# Interface determinants of a minibinder for a C-type lectin domain-containing protein

The target, a C-type lectin domain-containing protein, has the sequence: MFIQLFLVCFLVFAQNANATPVGGYVPINDKEMIFSYSPSTMELQRYQDSLYYFQTIFKGTFFQAMQFCKFHGMELVSIESKDENDFLHEALSKFLTAGDYLFWSSGIKVEPDNRWEWMGTGKPISYFNWLAGQPGNTATERYLELRHLNANREIVYNDQVVTQANYAICEVSIPKTINL

The starting design, a 67-residue minibinder, has the sequence: GITVLEVERVAPDGRRTTVYAQRDGDRASLLIVETRPDSDIVLLLAIARLRNVRSDARLRAIAESYL

Co-folded model of the target and the binder:
Amino acid sequence: MFIQLFLVCFLVFAQNANATPVGGYVPINDKEMIFSYSPSTMELQRYQDSLYYFQTIFKGTFFQAMQFCKFHGMELVSIESKDENDFLHEALSKFLTAGDYLFWSSGIKVEPDNRWEWMGTGKPISYFNWLAGQPGNTATERYLELRHLNANREIVYNDQVVTQANYAICEVSIPKTINL
Amino acid sequence: GITVLEVERVAPDGRRTTVYAQRDGDRASLLIVETRPDSDIVLLLAIARLRNVRSDARLRAIAESYL
């Protein structure tokens, strides 16, 4: 009985479908499906209950980076501790070739208090790691840029204008669970 | 309340498929990944968001269908 149930589950998706309907594709009405994304390849890095995608294929504005992450079911990254920063720096160092790399995060300077917040959670940012001389605090530099620099052993922060073309780091959380 | 569950399958070559699933009311989300014992890389296989998932048993059945 239990072996039979396991085999049935294993066989449900034994085959891929290569058929591409032409001119007549109508999805089966699935009252349960809102969104589904199945990438051909997307490699993630894990830190505790977080998974990260390092989007280094194209540079975009802050909103383009945000939309990319959202389209893939993720959010722009939040860095909530020194330990998380250290992990991301090390993971990026193994992933990247030599050079300086700039990434969008979810950090936004929010009016009227001009407080830095992680957009995904709405929480005030409490862990900062500004590049020396930053933030510039200009009226238009309201978006938190992360820098992986050859000269630094950690990810450093810069306030940046929305139109700066940067790479992105996307994040998704794993729900905490114990299968008992 | 919120239900959280995790189901997995380990292939003969050590590849592990894990489905992380969560239900809040009639809404659910699933994150399907593959890992290997000799790598820190996690391969994203699928993300799904659902409505009208009205029981934890239904959530588990859907999660298991990705294995």

The site consists mainly of target strands and loops. Strand 4 of the binder runs along target residues E32 to L44, pairing with them through backbone hydrogen bonds, while its side chains also reach target L51 and G73. Binder V4, Y20 and L31, on the other strands, cover a patch between target V172 and T177, and binder R58, on the helix, forms a salt bridge with target E32.

All structures and binding effects described here are model predictions, and experiments might show otherwise. Each candidate carries one edit and is compared with the template, the best design so far.

## The hydrophobic face of strands 3 and 4

Candidate L31→F is predicted to be strongly affinity-lowering. In the template, binder L31 projects from strand 3 onto target V172, whereas with phenylalanine the binder has no reliably modelled position. The rigid ring may be too bulky for a space that accommodates leucine, and L31 is retained.

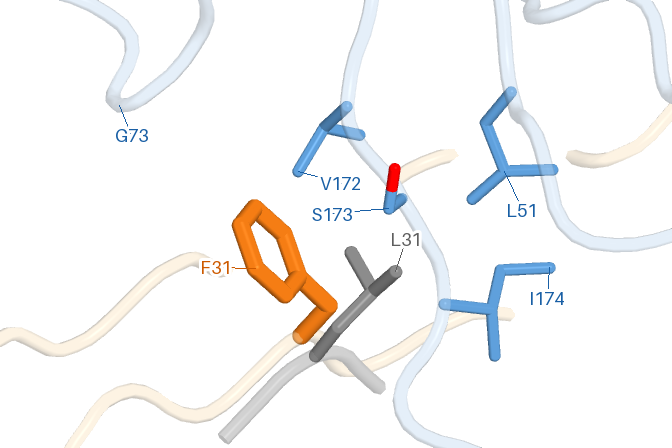
The L31→F edit near target L51, V172 and I174, with the old side chain in gray, the new one in orange and target residues in blue. Each close-up shows one of several predicted models, with close polar atoms joined by dashes; the text counts only contacts that most of the models share.

The modelled grip of the L44→K candidate on the target loosens sharply. Binder L44, on strand 4, nestles among target P39, M42 and L44 and shares a backbone hydrogen bond with M42. Lysine leaves the binding mode unresolved, plausibly because a charge is costly to bury among these nonpolar groups. The edit is discarded.

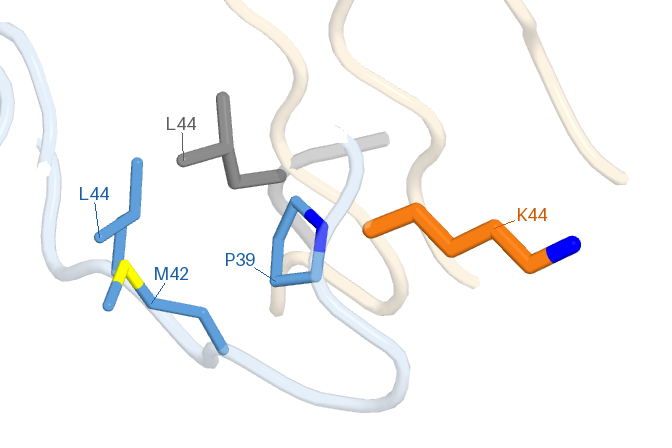
The L44→K candidate laid onto the template's pose, with target P39, M42 and L44.

The edit I47→F is made to the binder, and the predicted outcome is a decline in binding. Midway along strand 4, I47 pairs with the backbone of target Y37 and rests against target G73. The phenylalanine candidate cannot be placed with confidence, so its contacts offer no explanation. The template keeps isoleucine.

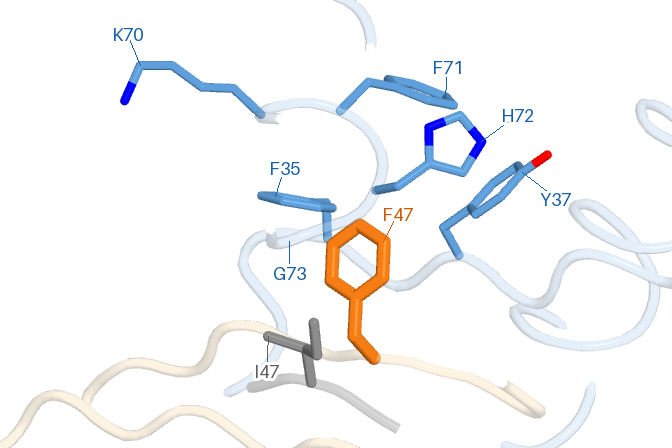
The I47→F edit beside target F35, Y37 and K70 to G73.

Candidate L44→I is computed to be strongly affinity-lowering. The fit of binder L44 against target P39, M42 and L44 gives way to an uncertain arrangement. Since isoleucine matches leucine in size and is also hydrophobic, shape is the likely cause: branching next to the backbone may keep it from filling the same recess. Leucine stays.

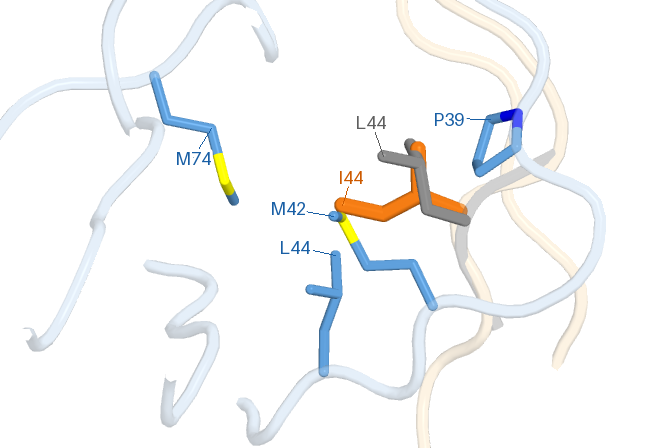
The L44→I candidate laid onto the template's pose, with target P39, M42, L44 and M74.

The predicted grip of the I47→W candidate neither tightens nor loosens appreciably. Tryptophan preserves the pairing with target Y37 and the contact with G73, spreads over target F35, Y37, F71 and H72, and adds hydrogen bonds to S36 and the F71 backbone. Binder A48 and R49 also gain contacts with target S36 and I34, respectively. The bond to F71, which a phenylalanine ring cannot donate, may explain why the larger aromatic is the better tolerated. The broader contact brings no net advantage, however, and I47 remains.

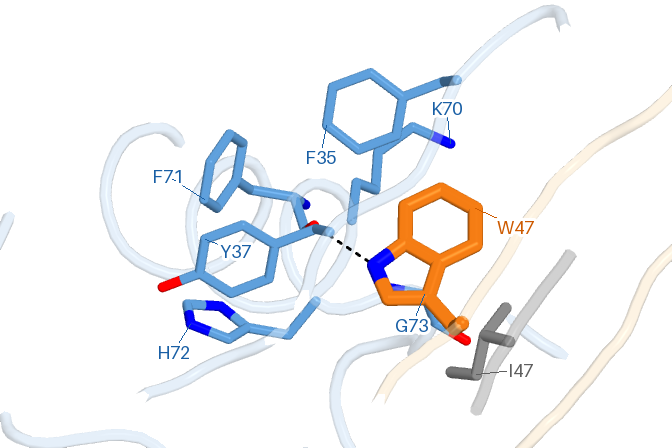
The I47→W edit beside target F35, Y37 and K70 to G73.

## The C-terminal end of strand 4

With the edit R51→A, the expected outcome for binding is an improvement. Binder R51 lies against target E32 and I34 and pairs with the E32 backbone. Alanine gives up these contacts and pairs with target M33 instead, while binder L31 gains a contact with target I174. Removing the long side chain may let the strand end settle more comfortably against its partner. This candidate becomes the template.

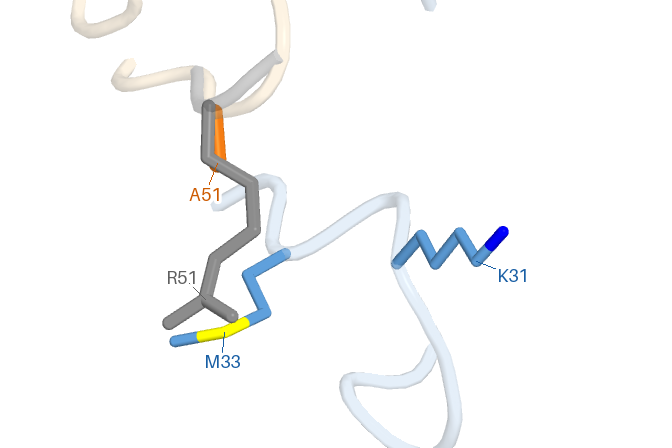
The R51→A edit near target K31 and M33, with the old binder laid onto the new pose.

## Strand 1 and the recess around target M42

Candidate E8→I is predicted to be markedly affinity-lowering. Neither residue at this strand 1 position makes a persistent contact with the target, and the only gain is between binder L45 and target V22. The contacts do not account for the loss, and E8 is kept.

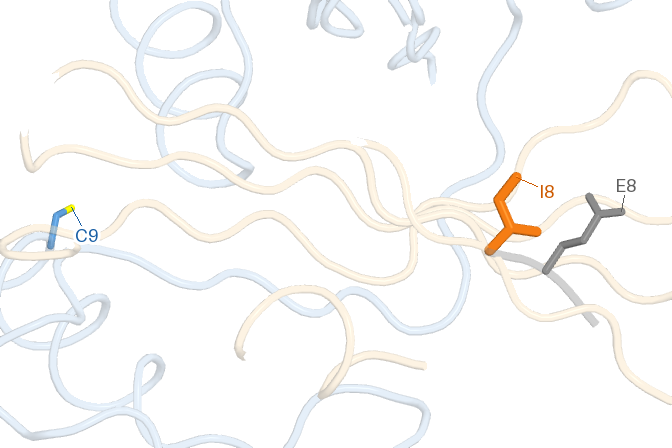
The E8→I edit, shown with target C9.

When L44→I is made on the template carrying A51, the modelled grip again loosens sharply. The leucine's contacts with target P39, M42 and L44 are replaced by no dependable arrangement. The preference for leucine thus holds in both backgrounds, and the edit is dropped.

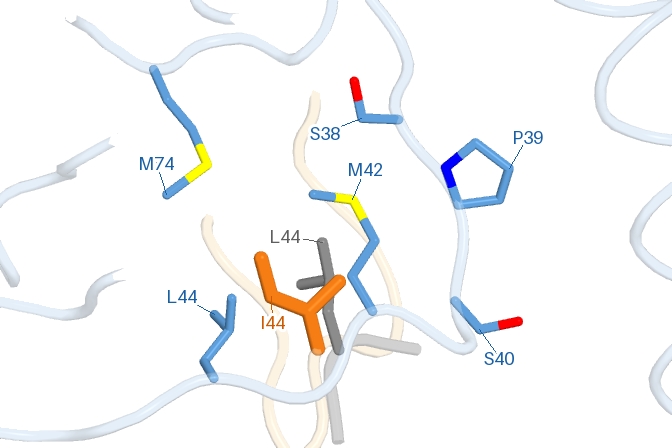
The L44→I edit among target S38, P39, S40, M42, L44 and M74.

The binder receives the edit R9→Y, and predicted binding is essentially unchanged. Neither arginine nor tyrosine steadily engages the target from this strand 1 position. That is consistent with a neutral result, although position 8 shows that an absence of contacts does not guarantee one. The template retains R9.

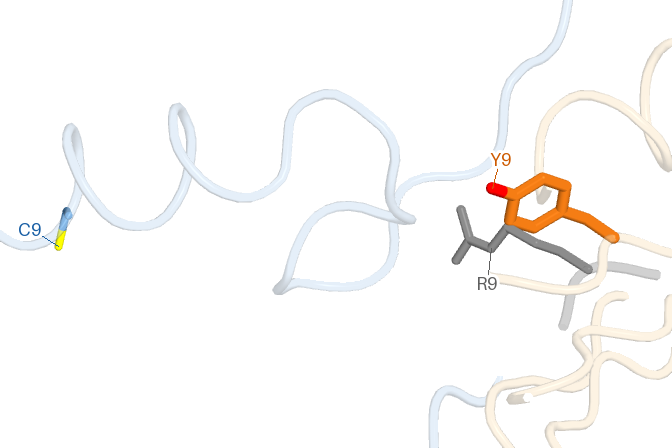
The R9→Y edit, shown with target C9.

## The paired strand and its adjoining loop

Candidate N52→E is computed to lower affinity greatly. In the loop after strand 4, binder N52 forms a hydrogen bond to the backbone of target K31, but with glutamate no well-defined complex emerges. Asparagine's amide can donate a hydrogen bond and a carboxylate cannot, and the new charge may also be repelled by target E32. N52 is retained.

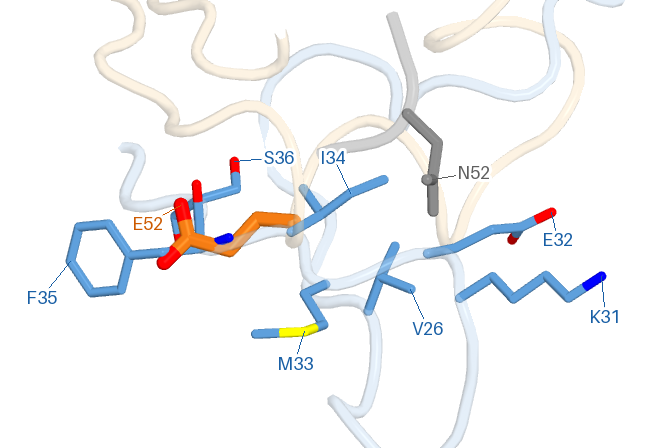
The N52→E candidate laid onto the template's pose, with target V26 and K31 to S36.

The predicted grip of the R49→P candidate loosens. On strand 4, binder R49 pairs with the backbone of target F35 and both touches and hydrogen-bonds to target G73. Proline only grazes target I34 and F35, and the binder shifts position. Lacking both a backbone NH and arginine's reach, it probably cannot sustain either attachment. The edit is not adopted.

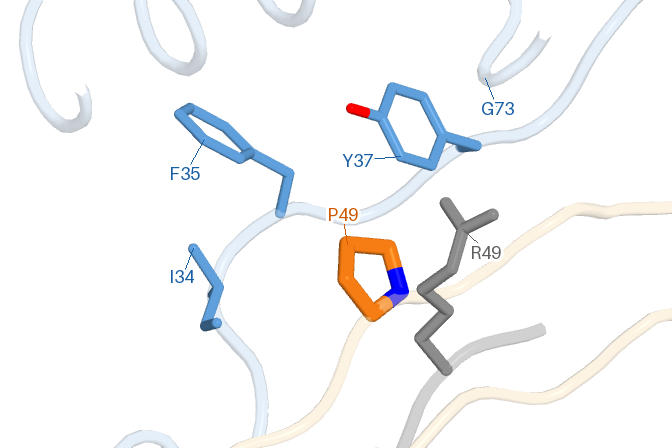
The R49→P edit beside target I34, F35, Y37 and G73.

The edit L44→V is made, and the computed outcome is a steep decline in binding. Where leucine sits against target P39, M42 and L44, valine leaves the binder's placement in doubt. It is shorter than leucine and branches like isoleucine, which supports the inference that this recess selects for reach and shape as well as hydrophobicity. The template is unchanged.

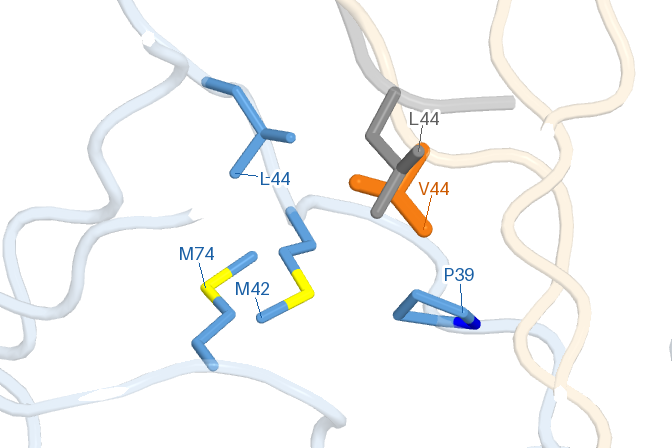
The L44→V edit among target P39, M42, L44 and M74.

Candidate V42→P is expected to be severely affinity-lowering. Binder V42 opens strand 4, pairing with the backbone of target L44 and making nonpolar contact with target L44 and L51. No trustworthy pose is obtained with proline, whose ring removes the amide hydrogen and may distort this end of the paired strand. Valine stays.

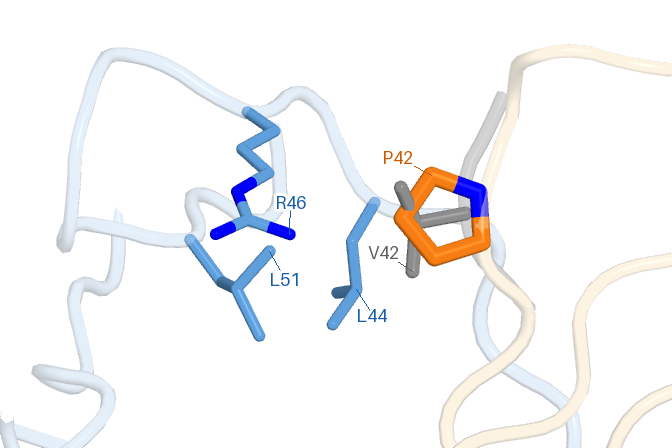
The V42→P edit near target L44, R46 and L51.

The modelled grip of the A48→I candidate tightens. Alanine at this strand 4 position only brushes target F35 and S36, whereas isoleucine lies firmly against target I34 and Y37. The neighbouring binder R49 also gains packing against target F35 and S36. Isoleucine favors strand geometry, and here it probably also covers hydrophobic surface that a methyl group cannot reach. The edit joins A51 in the template.

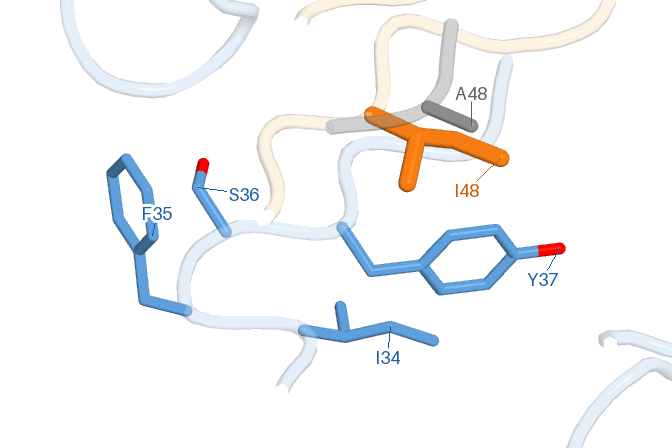
The A48→I edit beside target I34, F35, S36 and Y37.

## Strand 2 and target P175

With the edit Q22→E, the predicted outcome for binding is an improvement. Binder residue 22, on strand 2, rests against target P175 both before and after, so the contacts do not explain the gain. Because glutamate keeps roughly the shape of glutamine while adding a negative charge, an electrostatic contribution is possible. The edit is carried forward.

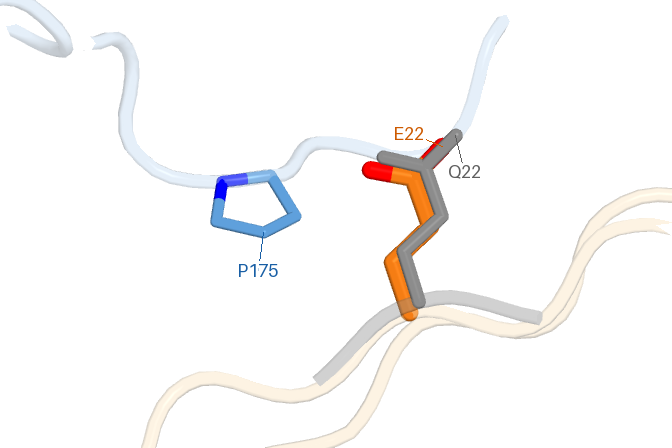
The Q22→E edit next to target P175.

## The interface as a whole

The best design combines R51→A, A48→I and Q22→E. It is predicted to bind far better than the starting design, and its interface is modelled with confidence.

Its sequence is: GITVLEVERVAPDGRRTTVYAERDGDRASLLIVETRPDSDIVLLLAIIRLANVRSDARLRAIAESYL

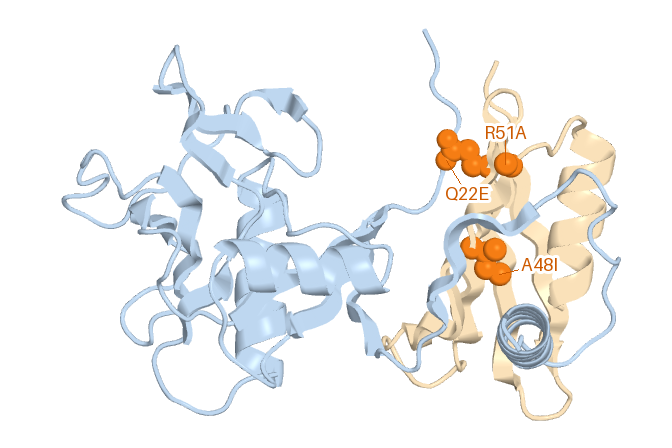
The final complex, with the target in pale blue, the binder in pale orange and the side chains that differ from the start as orange spheres.

The predictions favor a binder that pairs an extended strand, from V42 to A51, with the target backbone between M33 and L44. Binder V4, Y20, E22 and L31 support it at the patch around target I174 and P175, while the helix adds a salt bridge from R58 to target E32 and contacts from S65 to target Y25 and V26.

On the binder, the favored side chains are aliphatic and closely fitted: leucine at 31, valine at 42, isoleucine at 48 and, most clearly, leucine at 44. Position 47 accepts isoleucine or tryptophan. Arginine at 49 and asparagine at 52 supply hydrogen bonds to the target backbone, a small alanine is preferred to arginine at 51, and glutamate is preferred to glutamine at 22. The same predictions argue against proline at 42 or 49, lysine or β-branched residues at 44, phenylalanine at 31 or 47, glutamate at 52, and isoleucine at 8, even though that position has no steady contact with the target.